Engineer: The target is a carrier domain-containing protein from Saccharothrix.

Target sequence: MQPNRVPWPAEFEEVLGAHLVERPAPGALAPDLDLEGAGVDSVTVIGLMVDLEDRFSFTFPDELLTTNTFATPGNLWKAIDSQLP

Starting minibinder: SSKRERREILLFFIQATIILIVILLKEEDPDSEELEELLEEVRESTTLEEYKEIAEELNEIYEARGISFANHPEAERLFKKLYRLIDIAEKQ

Structure prediction before any mutation:
């Protein structure tokens, strides 16, 4: 068990946390957090998407532009990670 | 249903991107009737053709007044995202 190990780098938490109503403590961002309930609404999601694309130097492919991709931090990171070298 | 659902999601992202650009530009020009009218227009729009026309008009405003919008350099990244989303939607 690795209770303070998350599947994503700190940069992901930094970008995502800036878009949440209440920024979690480092390492406290839950993979199953409901992002819409945490403040990622229709307008915020575009800002988040662009910031992530800039930070990780990628572009979300068409097939990953889904509501499920942006539902939770786990889904979001899985999508990003799938696009990194 | 997945093809129709896909197009609806793309139009949602296009609309949201336009709204975000307008909001950012309005921070620099809060009294702009042009931007306020565009914001109202995009909120009432539902079709790709409507969004394309709005995007063109918004880009013209941005290009014409780009110096006054210098405090929002992210606007250029958002315009690039917008045109990419429109291109994807046109190919659906």
């Amino acid at each position: 068990m690795q209770p303070n190990r998350v599947p994503w780098p700190a940069e992901f938490e930094e970008v995502l946390g800036a878009h949440l109503v209440e920024r979690p403590a480092p390492g406290a961002l839950a993979p199953d957090l409901d992002l819409e309930g945490a403040g990622v609404d229709s307008v915020t999601v575009i800002g988040l998407m662009v910031d992530l694309e800039d930070r990780f130097s990628f572009t979300f492919p068409d097939e990953l532009l889904t509501t499920n991709t942006f539902a939770t931090p786990g889904n979001l990171w899985k999508a990003i990670d799938s696009q990194l070298p | 249903s997945s093809k129709r659902e896909r197009r609806e999601i793309l139009l949602f992202f296009i609309q949201a991107t336009i709204i975000l650009i307008v909001i950012l530009l309005k921070e620099e020009d809060p009294d702009s009737e042009e931007l306020e009218e565009l914001l109202e227009e995009v909120r009432e729009s539902t079709t790709l053709e409507e969004y394309k026309e709005i995007a063109e008009e918004l880009n013209e405003i941005y290009e014409a007044r780009g110096i006054s919008f210098a405090n929002h350099p992210e606007a250029e990244r958002l315009f690039k995202k917008l045109y990419r989303l429109i291109d994807i939607a046109e190919k659906q």

Analyst: All the structures and binding effects we discuss are computed predictions, not measurements.

Engineer: What does Ile9Phe do in the binder's first helix?

Analyst: It ranks worse than the starting design, which stays as the working design. Ile9 only grazes the target's Leu65 and Thr66. With phenylalanine the complex cannot be modelled reliably, so the ring may be too bulky here, but there are no contacts to confirm that.

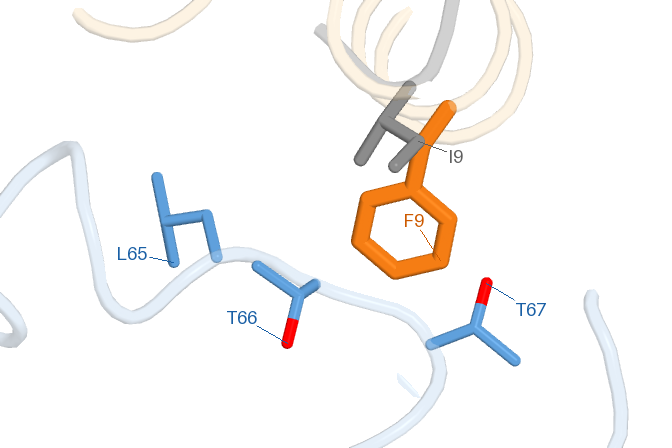
Ile9Phe near target Leu65, Thr66 and Thr67, with the old side chain gray, the new one orange and target residues blue. Only one of the repeated predictions is pictured each time, with dashes for its possible hydrogen bonds; only those that persist from model to model count as bonds in the text.

Engineer: What about Lys81Leu, in the fourth helix?

Analyst: Predicted affinity increases, and this becomes the working design. Lys81 lies against the target's Met49 and Val50 and forms a salt bridge with Glu53. Leucine keeps only the Met49 contact, while the binder's Arg84 takes over pairing with Glu53. A nonpolar side chain probably suits the methionine's surroundings better, though contacts elsewhere shift too.

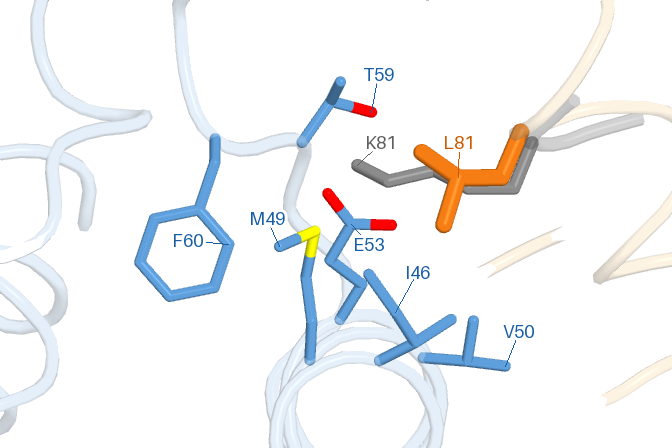
Lys81Leu with target Met49, Val50 and Glu53.

Engineer: And Ile88Leu, further along that helix?

Analyst: Computed binding goes up, so Leu88 is carried forward. Both side chains rest against the target's Asp62, but in this variant the binder's Arg84 gains a salt bridge to Asp62 and a hydrogen bond to the backbone of target Phe60. Leucine branches further from the backbone and favors helices, which may help this end settle into place.

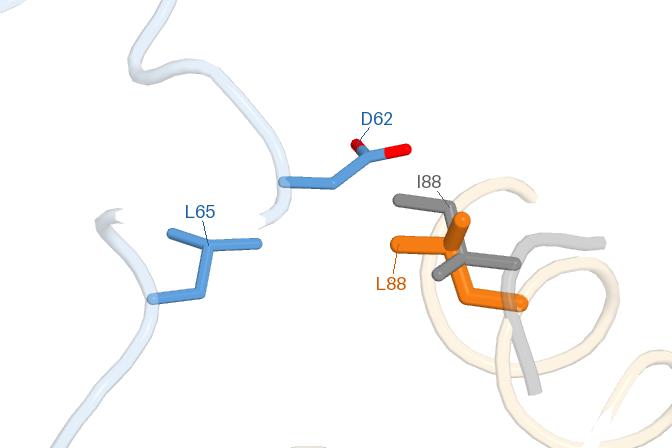
Ile88Leu beside target Asp62 and Leu65.

Engineer: How does Leu20Ile fare in the first helix?

Analyst: It scores far below the working design and is dropped. Leu20 sits against the target's Val43 and Ile46, a hydrophobic patch on a helix. The isoleucine variant has no dependable predicted placement. Since the two residues are the same size and similarly nonpolar, the likely issue is shape, with isoleucine branching right next to the backbone.

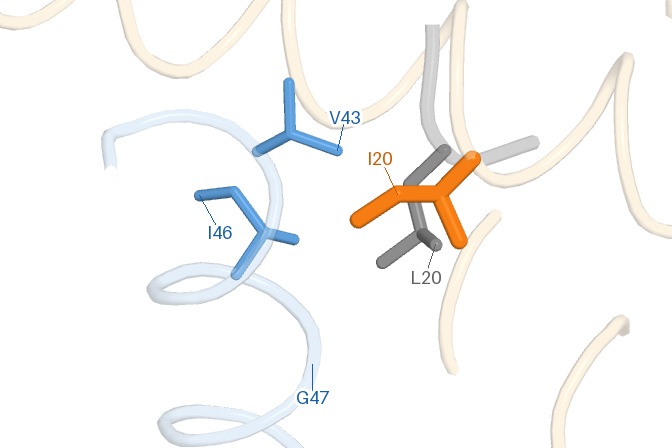
Leu20Ile near target Val43, Ile46 and Gly47.

Engineer: What happens with Ala16Gly, a turn earlier?

Analyst: Predicted affinity increases greatly, and Gly16 joins the working design. Ala16 presses on the target's Ser42, Val43 and Ile46, whereas glycine only brushes them. The binder's Ile9 now meets target Thr66 and Thr67, and its Phe12 reaches Asp41, although Leu78 and Leu81 loosen their contacts. Glycine usually destabilizes a helix, but removing the methyl group may let the two helices fit together more closely.

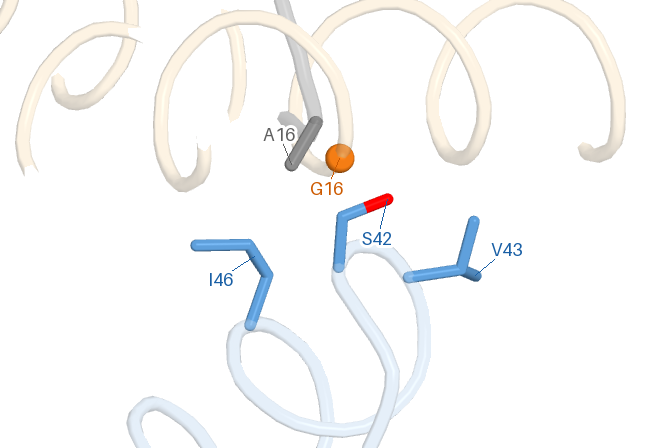
Ala16Gly facing target Ser42, Val43 and Ile46.

Engineer: And Gly16Ile at that same position?

Analyst: Computed binding goes down sharply, so glycine stays. In place of the light touch on the target's Ser42, Val43 and Ile46, there is no trustworthy model of the complex. Glycine ranks above both alanine and isoleucine, which suggests that the target's helix leaves little room for a side chain.

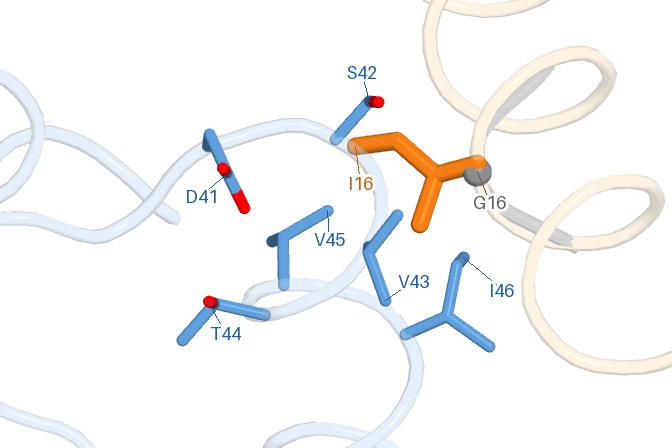
Gly16Ile laid onto the earlier design's pose, with target Ser42, Val43 and Ile46.

Engineer: What does Leu81Arg do in the fourth helix?

Analyst: This variant ranks far worse, and Leu81 is kept. Leucine by now only skims the target's Ile46 and Met49. Arginine leans on Met49 and forms a salt bridge with Glu53, but the binder's Arg84 loses its hydrogen bond to target Phe60, and its Ile9 and Arg77 lose contacts too. As with lysine, pairing with Glu53 apparently does not repay the cost of fitting a long, charged side chain here.

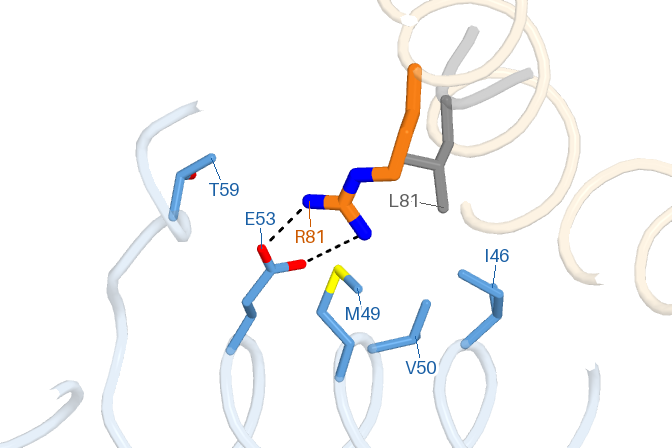
Leu81Arg with target Ile46, Met49 and Glu53.

Engineer: How about Phe13Leu, in the first helix?

Analyst: Predicted affinity is essentially unchanged, so the working design keeps Phe13. The ring lies among the target's Val45, Ile46, Met49, Leu65 and Phe70. Leucine retains just Val45 and Ile46, while the binder's Leu81 settles against Ile46. A smaller hydrophobic residue seems sufficient, despite how much the ring touches.

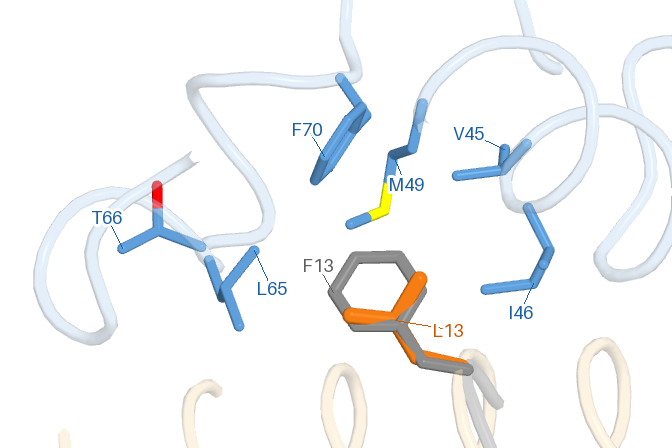
Phe13Leu among target Val45, Ile46, Met49, Leu65 and Phe70.

Engineer: And Leu85Phe, in the fourth helix?

Analyst: It ranks about the same and is not adopted. Leu85 has only a glancing contact with the target's Leu65, while phenylalanine reaches Ile46, Met49 and Leu65. This hydrophobic surface evidently has room for a ring, but the extra contact brings no predicted gain.

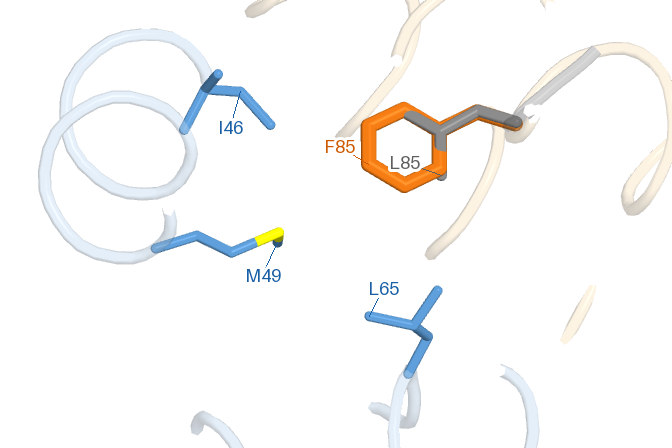
Leu85Phe with target Ile46, Met49 and Leu65.

Engineer: What comes of Val22Ile, in the first helix?

Analyst: Computed binding holds level, and Val22 stays. Neither side chain makes a lasting contact with the target, so little effect is expected from exchanging such similar residues.

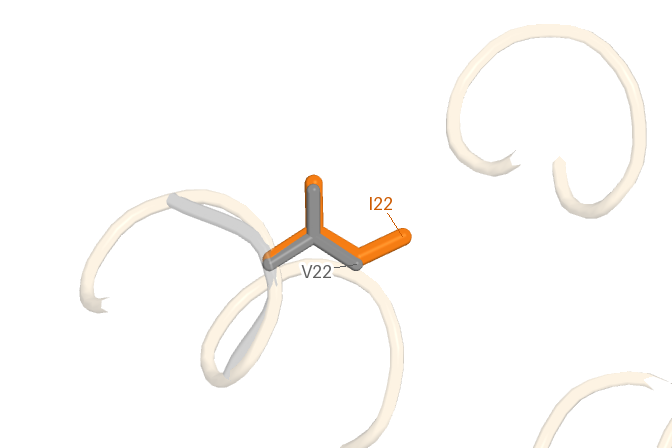
Val22Ile, with no target residue close enough to be drawn.

Engineer: What about Leu88Glu, near the binder's C-terminus?

Analyst: Predicted affinity decreases steeply, so leucine remains. Glutamate lies against the target's Asp62 as leucine does, but it brings a negative charge up to another negative charge. Repulsion is the likely cost, and the binder's Phe13 also loses touch with target Met49.

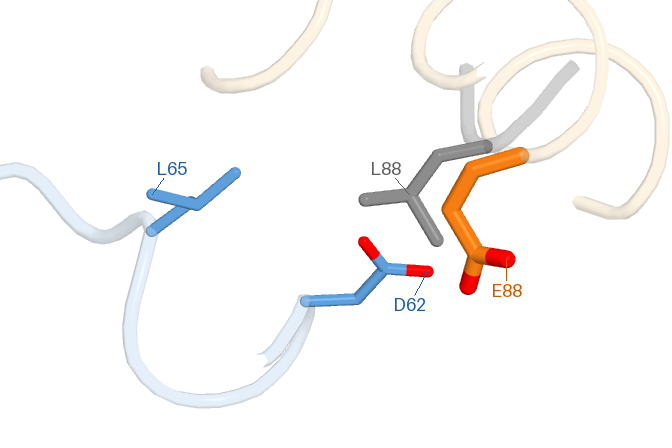
Leu88Glu beside target Asp62 and Leu65.

Engineer: How does Arg84Trp compare, a turn earlier?

Analyst: It scores below the working design and is set aside. Arg84 donates a hydrogen bond to the backbone of Phe60, in a target loop, and forms a salt bridge with Asp62. Tryptophan loses both and lies against Asp62 and Leu65 instead. That surface contact seems an incomplete replacement for the polar interactions.

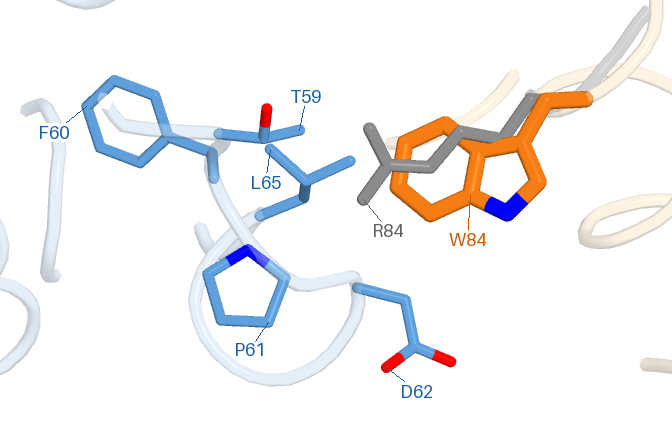
Arg84Trp with target Phe60, Asp62 and Leu65.

Engineer: And Leu88Ala?

Analyst: Computed binding goes down a long way, and Leu88 is retained. Alanine hardly reaches the target's Asp62. Across the interface, the binder's Phe12 loses target Asp41 and Val45, and its Gln15 loses a hydrogen bond to Ser42. Taken with isoleucine and glutamate, this suggests that position 88 needs leucine's reach and shape without a negative charge.

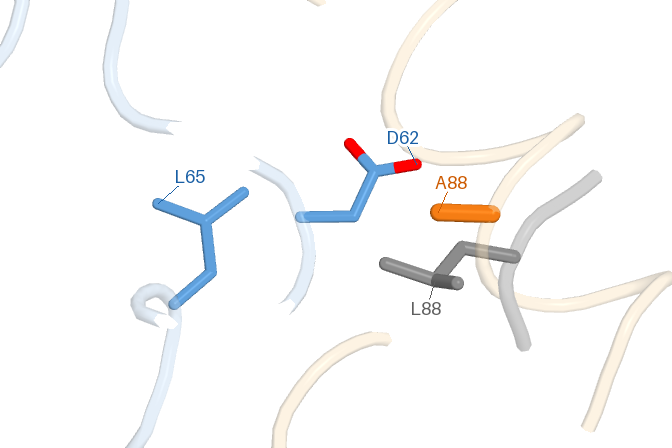
Leu88Ala beside target Asp62 and Leu65.

Engineer: What does Arg84Phe do?

Analyst: It ranks far worse, so arginine stays. Phenylalanine touches the target's Asp62, but it can supply neither the salt bridge nor the hydrogen bond to the Phe60 backbone. The binder's Arg77 also slips off target Val50. A nonpolar ring appears poorly matched to a site offering a carboxylate and a backbone carbonyl.

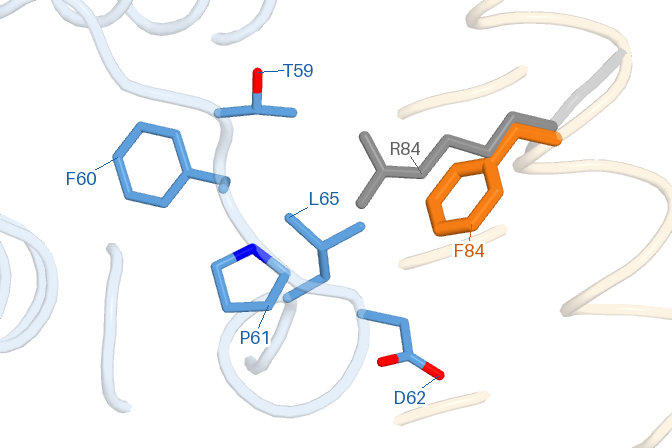
Arg84Phe with target Phe60, Asp62 and Leu65.

Engineer: And Leu85Asn, next door?

Analyst: Predicted affinity decreases markedly, and the substitution is dropped. Both residues only graze the target's Leu65, so the contacts do not explain the result. Since phenylalanine is tolerated, the position may need to be hydrophobic, perhaps to support the binder's own fold. Asparagine is also a poor helix former.

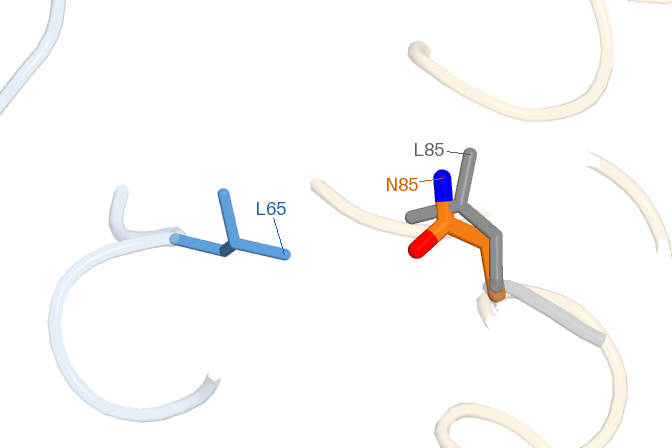
Leu85Asn near target Leu65.

Engineer: How does Phe12Trp fare in the first helix?

Analyst: It scores on a par with the working design, which keeps Phe12. Tryptophan preserves the contacts with the target's Asp41, Ser42 and Val45 and extends to Thr67. The binder's Gln15, however, loses its hydrogen bond to Ser42, so gains and losses may cancel.

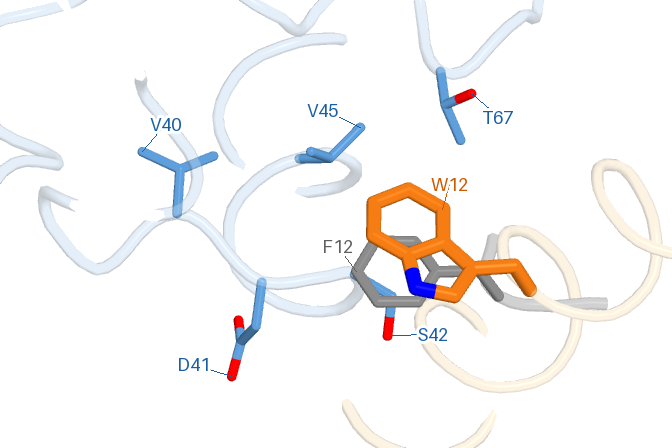
Phe12Trp with target Asp41, Ser42, Val45 and Thr67.

Engineer: What about Leu78Tyr, in the fourth helix?

Analyst: Computed binding goes down, so Leu78 stays. Leucine sits at the fringe of the target's Ile46 and Val50. Tyrosine makes firmer contact with Val50, but the hydrogen bond from the binder's Gln15 to target Ser42 disappears. The larger ring may nudge the binder out of its preferred position.

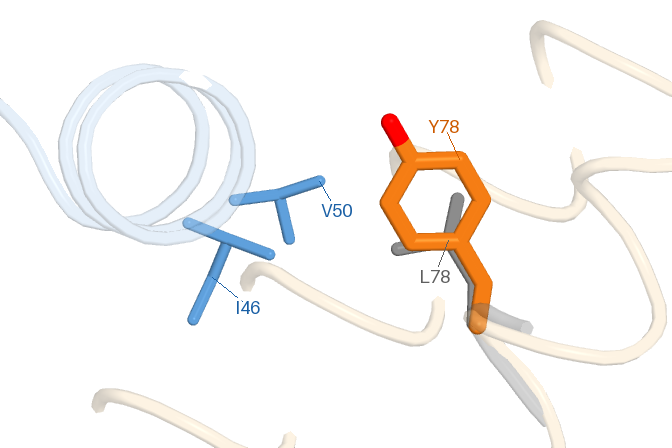
Leu78Tyr near target Ile46 and Val50.

Engineer: And Ile9Asn, in the first helix?

Analyst: There is no appreciable change in predicted affinity, and Ile9 is kept. Isoleucine rests on the target's Thr66 and Thr67, whereas asparagine hydrogen-bonds to both the backbone and the side chain of Thr67. Threonine offers both polar and nonpolar surface, so either chemistry seems workable. The earlier phenylalanine result may therefore reflect size, though it comes from the starting design.

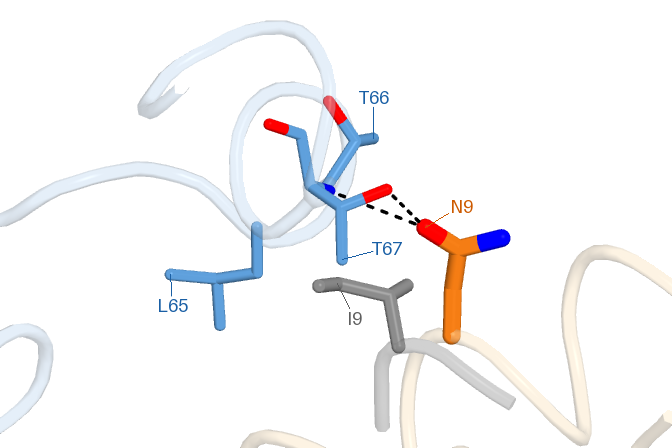
Ile9Asn with target Leu65, Thr66 and Thr67.

Engineer: What happens with Arg84Tyr?

Analyst: It scores far below the working design, and Arg84 remains. Tyrosine scarcely meets the target's Asp62, and its hydroxyl replaces neither the salt bridge nor the hydrogen bond to the Phe60 backbone. Every aromatic tried here ranks worse, pointing to a need for arginine's charge and hydrogen-bond donors.

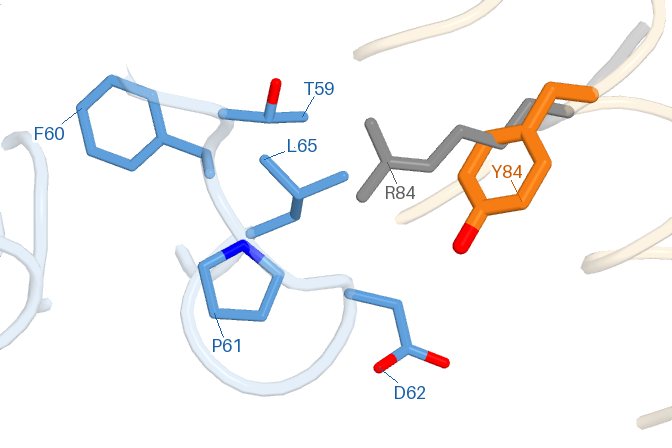
Arg84Tyr with target Phe60, Asp62 and Leu65.

Engineer: Which design is best overall?

Analyst: The one carrying Ala16Gly/Lys81Leu/Ile88Leu. It ranks far better than the starting design, and its interface is predicted with confidence.

Final sequence: SSKRERREILLFFIQGTIILIVILLKEEDPDSEELEELLEEVRESTTLEEYKEIAEELNEIYEARGISFANHPEAERLFKLLYRLIDLAEKQ

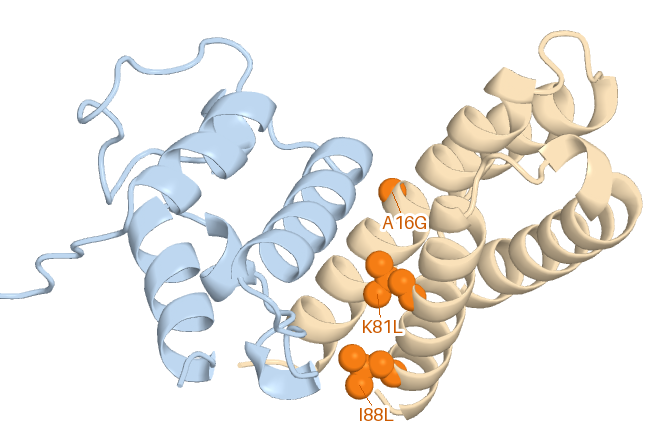
The whole final complex, with the target pale blue, the binder pale orange and the side chains that differ from the start as orange spheres.

Engineer: So what does this target want from a binder?

Analyst: The predictions favor a close hydrophobic fit against the target helix running from Ser42 to Val50, with polar interactions around it. On the binder's first helix, that means glycine at 16 and leucine at 20. Position 12 takes phenylalanine or tryptophan, 13 takes phenylalanine or leucine, and 9 takes isoleucine or asparagine.

On the fourth helix, they favor arginine at 84 for the target's Phe60 backbone and Asp62, leucine at 78, 81 and 88, and leucine or phenylalanine at 85. The binder's Arg6, Gln15, Thr17, Ile19 and Arg77 also contact the target, with Arg77 pairing with Glu53 and Asp54, but no variant tests them.

The choices predicted to do worse are alanine or isoleucine at 16, isoleucine at 20, phenylalanine at 9, tyrosine at 78, a positive charge at 81, an aromatic at 84, asparagine at 85, and alanine, glutamate or isoleucine at 88. In these models, added contact alone is a poor guide, and the largest gain comes from removing a side chain.